Nanobody variants against MntA

The binder, a nanobody (VHH), covered a largely hydrophobic surface of helix, strand and loop on the protein adenylyltransferase MntA from Thermococcus cleftensis. All structures and effects described here came from comparing computed models, and none was measured.

Target sequence: MAMLTLEEIESILTAHKKELRERFGVREIGVFGSYVRGEAKEDSDVDILVDFEEIPSLLKFIELEEYLEALLGLRVDLVMKSSLKSGIAKTVLREVVYV

Starting design: EVKLVESGGGLVQPGGSLRLSCAASGFTFSTYAVGWYRQTPGKQRDLVADIQPNGYPNYGDSVKGRFTISRDNTKNTVYLQMNSLKPEDTAVYYCAAGQIGLGSKTYWGQGTQVTVSS

Co-folded model of the target and the binder:
């Protein structure tokens, strides 16, 4: 089973930034968590931080997560920036690698 | 065990009204966005309406002004008031629950049929 590196994930996301913006309203997108810390394993989710031009409907958010899973071939844990709890926001925001 | 149980569907004439209910159990309802999606055979699901934990609603363009979503967190229930129904509203209506922006596990109900026909 092939894993992606952080650089490969960043490259794929960069290549699709226009569709992310136009179809899904994504303003910013980045990777955090185990992939950024070099701790990812074969069963690790890719932690993706996203910010939107407008808060999406539940269906649109689900569609985006599925879209990203299809692009990466990996499970994605999609987190909206405005939904971060104050207790973990500092850690996430320090480590996130925006694309 | 998570359950979402829809009720209130049925047959109604054009211009009529129905009220759908979705009773939820097995999760912390008050922290989930909940809503209604509909499926016509051969088409993808469409957003009808959803409502955030804080009560802010979103509506699909085709139902704005005719449908109203609400939630009662003390009863773990979401409601959809459907007024001025049209034949185009005919579909299976599904209740769904998820946490927007906190990583996803989305729960779906079994669906209730709404038929708008003269």
């Amino acid at each position: 089973m092939a894993m992606l590196t952080l650089e490969e994930i960043e490259s794929i996301l960069t290549a699709h930034k226009k569709e992310l913006r136009e179809r899904f309203g994504v303003r910013e997108i980045g990777v955090f968590g185990s992939y950024v810390r070099g701790e990812a394993k074969e069963d690790s989710d890719v932690d993706i931080l996203v910010d939107f031009e407008e808060i999406p409907s539940l269906l649109k958010f689900i569609e985006l997560e599925e879209y990203l899973e299809a692009l990466l071939g990996l499970r994605v844990d999609l987190v909206m920036k405005s939904s971060l709890k104050s207790g973990i926001a500092k850690t996430v925001l320090r480590e996130v690698v925006y694309v | 065990e998570v359950k979402l149980v829809e009720s209130g569907g049925g047959l109604v004439q054009p211009g009529g009204s129905l009220r759908l209910s979705c009773a939820a159990s097995g999760f912390t309802f008050s922290t989930y966005a909940v809503g209604w999606y509909r499926q016509t055979p051969g088409k993808q699901r469409d957003l009808v309406a959803d409502i955030q934990p804080n009560g802010y609603p979103n509506y699909g363009d085709s139902v704005k002004g005719r449908f109203t979503i609400s939630r009662d967190n003390t009863k773990n229930t979401v409601y959809l008031q459907m007024n001025s129904l049209k034949p185009e509203d005919t579909a299976v209506y599904y209740c769904a629950a998820g946490q927007i922006g906190l990583g996803s596990k989305t729960y779906w109900g079994q669906g209730t049929q709404v038929t708008v026909s003269s």

Numbering is sequential along each chain, rather than by an antibody scheme. Residues belong to the binder unless marked as the target's. At the start, framework residues Y37 and L47 lay against target L59, and D50 in CDR2 hydrogen-bonded to the backbone of target L58. In CDR3, I100 met target L58, F61 and M80, L102 met target S83, and T106 met target I62. G101 and G103 made backbone hydrogen bonds with target M80 and L78, respectively, and S104 bonded to target E65.

1. Mutating D to S at position 50 in CDR2, along with A to W at position 97, S to R at position 104 and T to W at position 106 in CDR3, was predicted to weaken binding. The variant could not be placed reliably on the target, so its contacts were unknown. Losing the hydrogen bonds of D50 and S104, or crowding by the larger side chains, may have contributed. The starting design was retained.

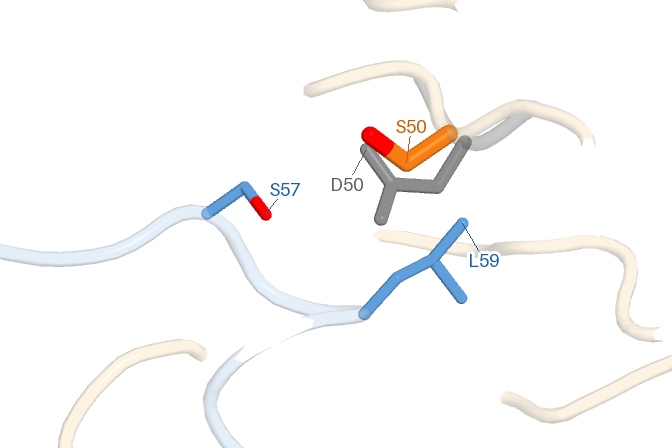
D to S at position 50 near target S57 and L59, with the old binder laid onto the new pose and the old side chain gray, the new one orange and target residues blue. The close-ups each come from a single predicted structure, whose polar contacts are dashed; only those that persist from model to model count as bonds in the text.

2. In CDR3, I to L at position 100, L to F at position 102 and T to Y at position 106 left predicted binding unchanged. Y106 reached beyond target I62 to L58 and E65, whereas L100 lost target L58 and gained a backbone hydrogen bond to target S83. F102 rested on target S83, as the leucine had. Gains and losses may have balanced, and the mutations were not kept.

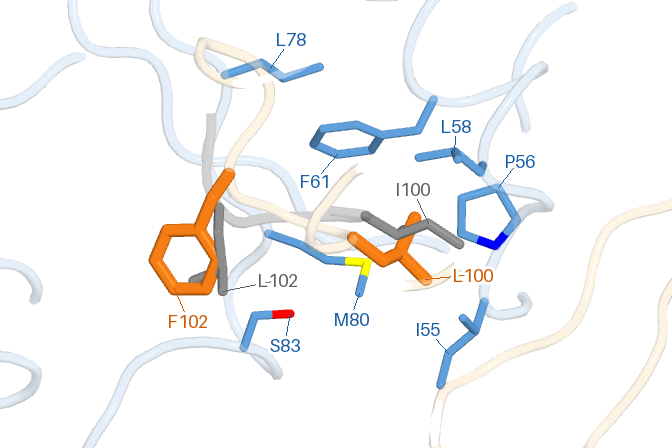
I to L at position 100 and L to F at position 102, with target L58, F61, M80 and S83.

3. On its own, L to F at position 102 was predicted to be neutral. The leucine had touched target S83, but the new pose was too uncertain to show where the ring lay. The starting design remained the best design so far.

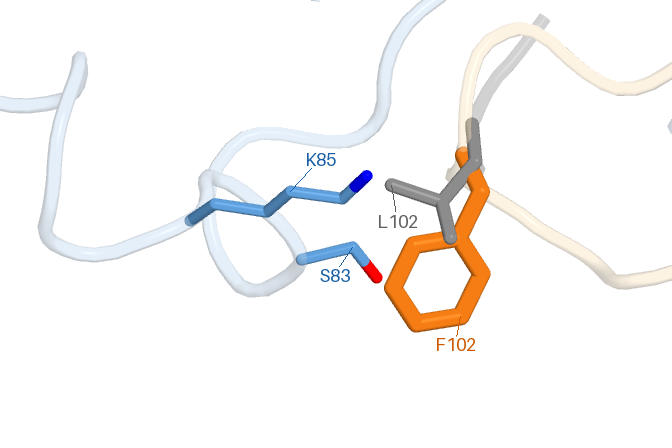
L to F at position 102, with target S83 and K85.

4. Combining A to V at position 33 in CDR1 with I to L at position 100 and G to H at position 103 in CDR3 was predicted to be neutral. V33 only grazed target L58, like the alanine. H103 kept the backbone bond to target L78 and added contacts with the acidic target residues E65 and D77. However, L100 lost target L58 and T106 lost target I62, perhaps cancelling the gain. The variant was set aside.

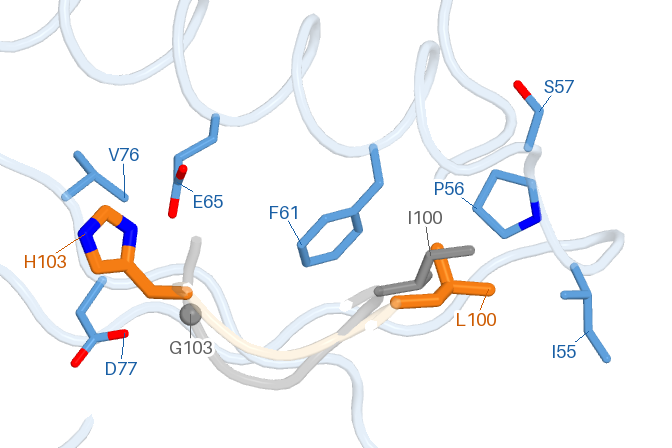
I to L at position 100 and G to H at position 103, with target F61, E65 and D77.

5. The variant with T to E at position 31 (CDR1), Q to Y at position 52 (CDR2), G to H at position 103 and T to Y at position 106 was a better predicted binder and became the best design so far. Where Q52 had made no lasting contact, Y52 lay against target I55, P56 and M80 and hydrogen-bonded to the P56 backbone. H103 bonded to target D77, Y106 met target I62, and E31 had no steady partner. The pose shifted, bringing Y56 and N58 onto the same target loop as Y52, while CDR3 gave up several earlier contacts. A tyrosine, offering both a ring and a hydroxyl, plausibly suited that loop, but its effect was not isolated.

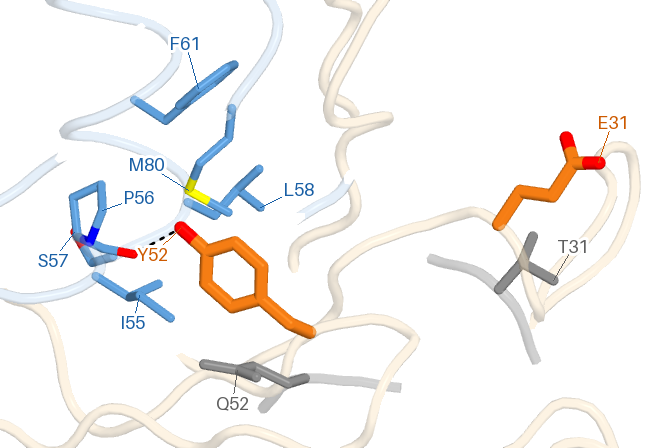
Q to Y at position 52 and T to E at position 31, with target I55, P56 and M80.

6. With Y to K at position 56 in CDR2, plus G to L at position 101 and Y to M at position 106 in CDR3, predicted binding was unchanged. K56 lost the tyrosine's contact with target I55, L101 only skimmed the surface, and M106 met target L58 and L59 instead of I62. One hydrophobic contact may have replaced another. None of these mutations was carried forward.

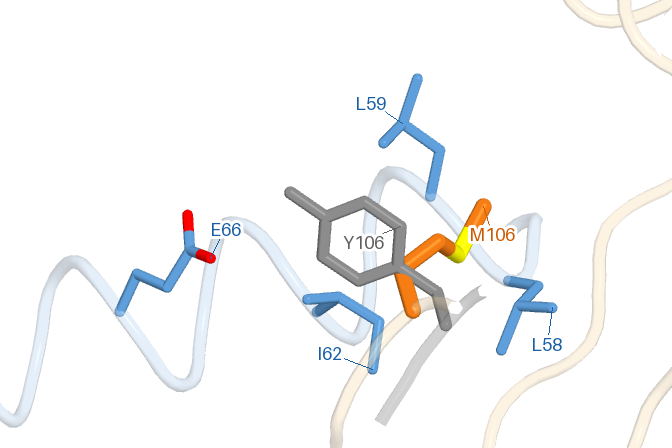
Y to M at position 106, with target L58, L59, I62 and E66.

7. The CDR3 mutations G to V at position 98, I to Q at position 100 and L to R at position 102 were predicted to weaken binding slightly and were dropped. V98 gained contact with target L58 and I62, but Q100 lost target M80, and R102 exchanged packing against target V79 for a backbone hydrogen bond to target D77. Polar side chains probably suited these nonpolar partners less well.

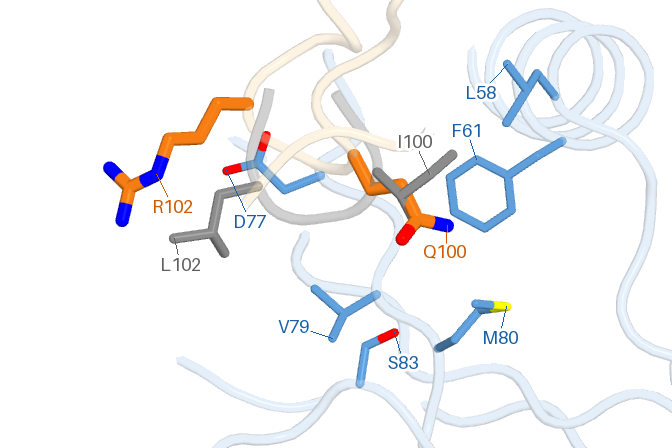
I to Q at position 100 and L to R at position 102, with target F61, D77, V79 and M80.

8. Mutating E to L at position 31, Y to H at position 56 and S to N at position 104 was predicted to be neutral. H56 still lay against target I55 and N104 still bonded to target E65, so both appeared to fill the old roles. L31 only brushed target K85. Variant 5 remained the best design so far.

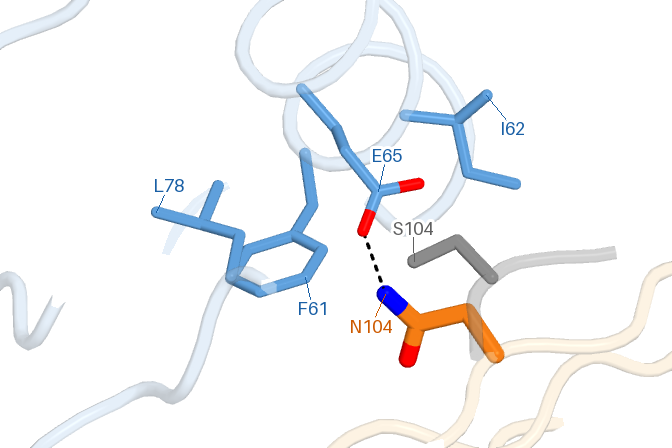
S to N at position 104, with target F61, I62, E65 and L78.

9. With N to D at position 54 in CDR2, L to F at position 102 and S to N at position 104, predicted binding was improved, and all were kept. The leucine had met only target V79, whereas F102 also reached target F32 and I88. N104 held the bond to target E65 and added one to the backbone of target L78. Position 54 had no steady contact before or after. Phenylalanine had been neutral in variant 3, so the shifted pose may have brought this hydrophobic patch within its reach, though its share of the gain was not isolated.

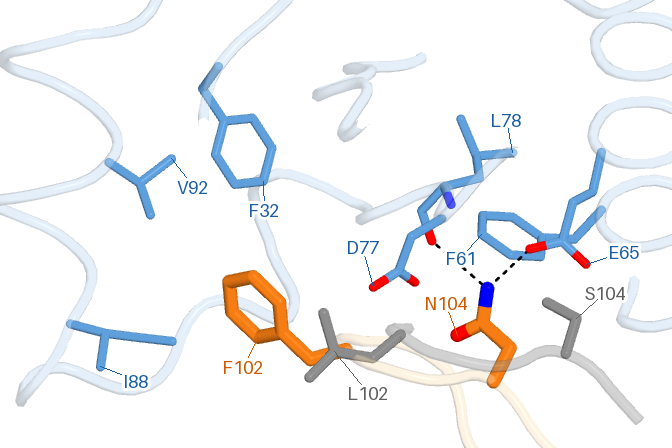
L to F at position 102 and S to N at position 104, with target F32, E65, L78 and I88.

10. In CDR1, A to L at position 33 was predicted to be slightly beneficial and was carried forward. The longer side chain settled against target L58, which alanine had scarcely reached. W108 lost its contact with target L59, possibly limiting the gain.

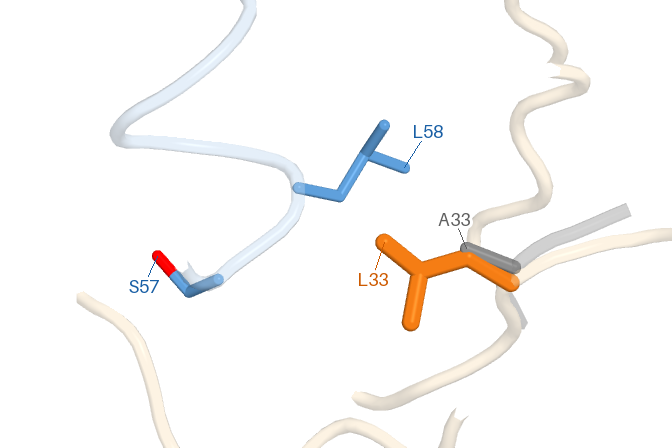
A to L at position 33, with target S57 and L58.

11. The CDR1 mutations T to I at position 28 and L to V at position 33 were predicted to strengthen binding, giving a new best design so far. The contacts did not explain this: position 28 had no steady target partner in either form, and V33 touched target L58 less than the leucine had.

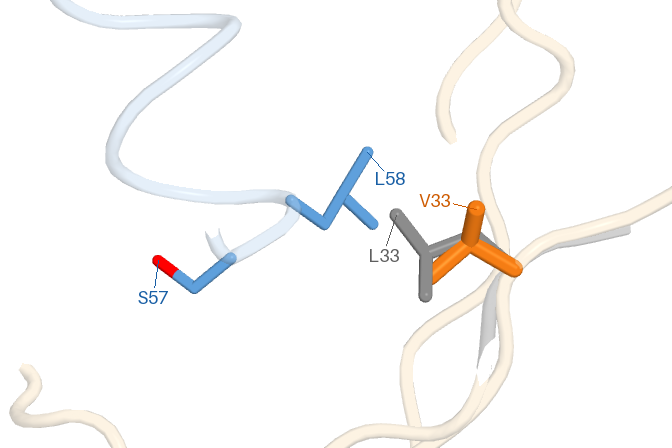
L to V at position 33, with target S57 and L58.

12. Mutating F to Y at position 102 was predicted to be strongly deleterious, and F102 was retained. The phenylalanine had nestled among target F32, V79, L84 and I88, but the tyrosine left that patch and only grazed target E65. Nearby, I100 lost target L58 and H103 lost its backbone bond to target D77. Tyrosine differs only by a hydroxyl, which suggested that the patch lacked either the room or a polar partner for it.

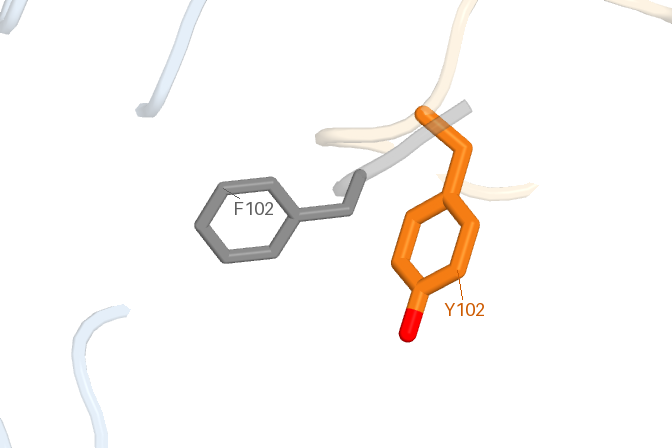
F to Y at position 102, with the old binder laid onto the new pose and no target residue near enough to draw.

13. After Y to H at position 56 and H to R at position 103, predicted binding was unchanged, and neither was kept. H56 preserved the contact with target I55, and R103 the bond to target D77. That bond used the binder's backbone, which may explain why the side chain mattered little. Y37 and N58 lost hydrogen bonds to the target backbone at no evident net cost.

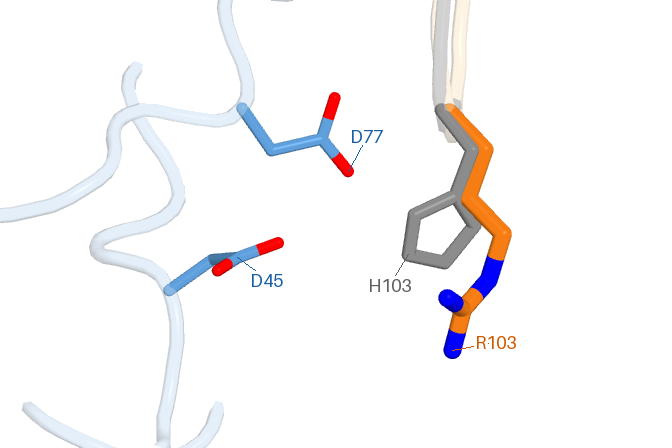
H to R at position 103, with target D45 and D77.

14. Pairing Y to H at position 56 with I to L at position 100 gave a poorer predicted binder, which was discarded. H56 stayed on target I55. L100 kept target F61 but traded target L58 for M80, and N104 lost its hydrogen bond to target E65. A small rearrangement of CDR3 may have cost more than it gained.

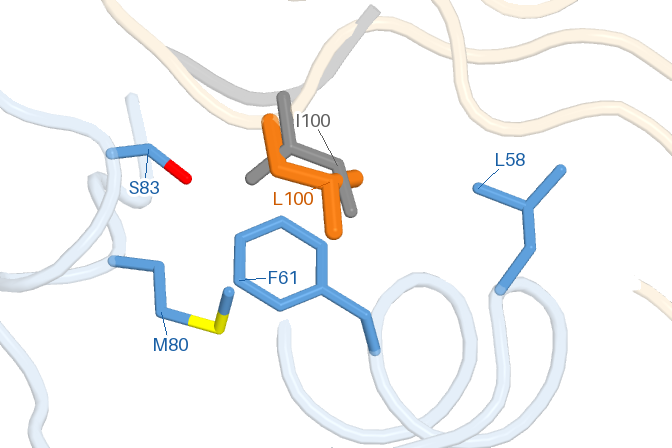
I to L at position 100, with target L58, F61, M80 and S83.

15. With Y to H at position 56, I to L at position 100 and K to T at position 105 in CDR3, predicted binding was greatly reduced. Positions 56 and 100 kept their partners, while Y37 lost its bond to the backbone of target L58. Comparison with variant 14 pointed to position 105 for the extra loss, yet neither residue there made steady contact with the target, so an effect on loop shape was only a guess. Variant 11 remained the best design so far.

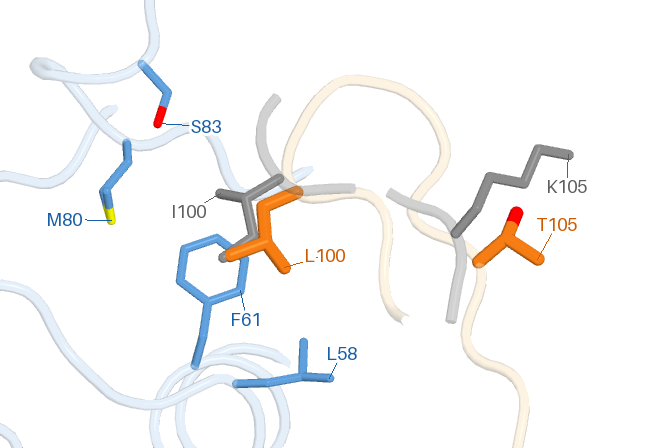
I to L at position 100 and K to T at position 105, with target L58, F61, M80 and S83.

16. Mutating Y to F at position 52 and F to L at position 102 was predicted to weaken binding, and both were dropped. Lacking the hydroxyl, F52 lost the bond to the backbone of target P56, and it also lost target M80. L102 retained target F32 and I88 but not V79 or L84. Either loss could have accounted for the result.

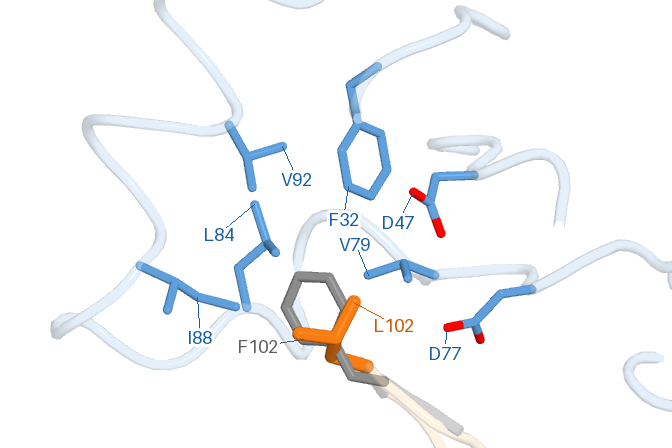
F to L at position 102, with target F32, V79, L84 and I88.

17. With Y to H at position 56, Q to L at position 99 in CDR3 and I to L at position 100, predicted binding was improved, and all were carried forward. H56 stayed on target I55 and L100 on target L58 and F61. Y106 gained contact with target E65, while Y37 lost its bonds to the target backbone. Only L99 distinguished this design from variant 14, so it appeared to make the difference in this background. Like the glutamine, it had no steady target contact, suggesting an indirect effect through the loop.

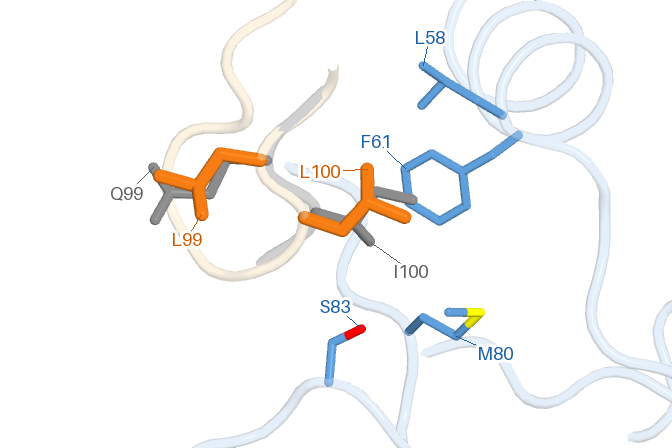
I to L at position 100 and Q to L at position 99, with target L58, F61, M80 and S83.

18. In CDR2, P to I at position 57 was predicted to be slightly beneficial and was kept. Neither residue engaged the target steadily, so the contacts offered no explanation. Removing proline may have eased the backbone between H56 and N58.

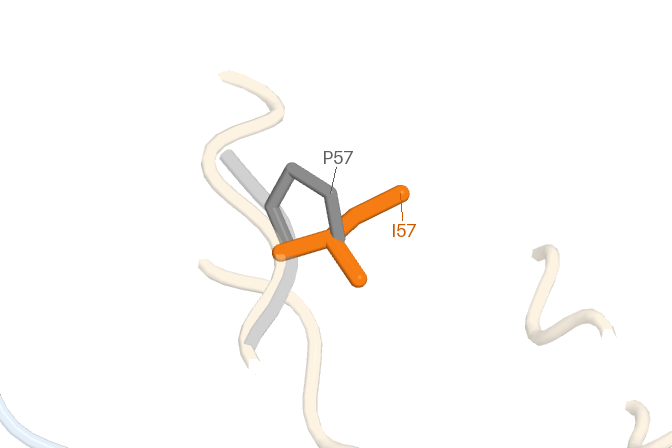
P to I at position 57, with no target residue near enough to draw.

Variant 18 was the best design overall, a far better predicted binder than the starting design, with a confidently modelled interface.

Final design: EVKLVESGGGLVQPGGSLRLSCAASGFIFSEYVVGWYRQTPGKQRDLVADIYPDGHINYGDSVKGRFTISRDNTKNTVYLQMNSLKPEDTAVYYCAAGLLGFHNKYYWGQGTQVTVSS

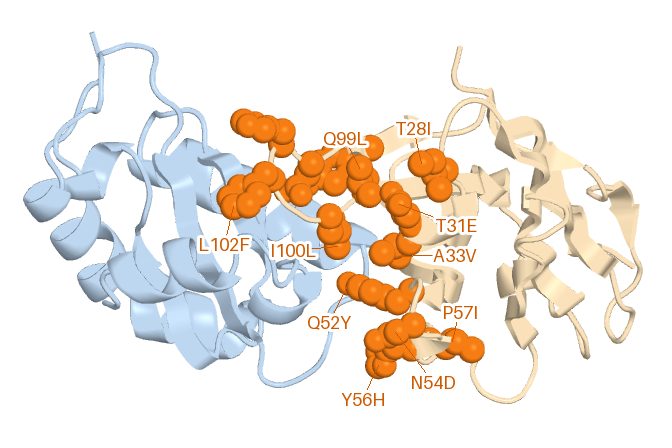
The whole final complex, with the target pale blue, the binder pale orange and side chains that differ from the start as orange spheres.

Taken together, the predictions favored hydrophobic CDR3 side chains supported by hydrogen bonds. Position 102 suited phenylalanine, set among target F32, V79, L84, I88 and V92. Position 100 suited isoleucine or leucine, depending on its neighbors, against target L58 and F61. Around them, N104 bonded to target E65 and the L78 backbone, Y106 covered target L58, I62 and E65, and position 103 reached target D77 through its backbone with either histidine or arginine.

On the target stretch from I55 to L59, the favored design used Y52 for both packing and a hydrogen bond, a tyrosine or histidine ring at position 56, polar D50 and N58 against the target backbone, and framework Y37 and L47 for packing. Positions without steady contacts also counted, with L99, K105 and, slightly, I57 preferred in the backgrounds tested.

The predictions argued most clearly against tyrosine at position 102 and threonine at position 105. With less certainty, because the mutations came in groups, they also disfavored glutamine at position 100, arginine or a return to leucine at position 102, removing the Y52 hydroxyl, and replacing D50 while loading CDR3 with bulky side chains.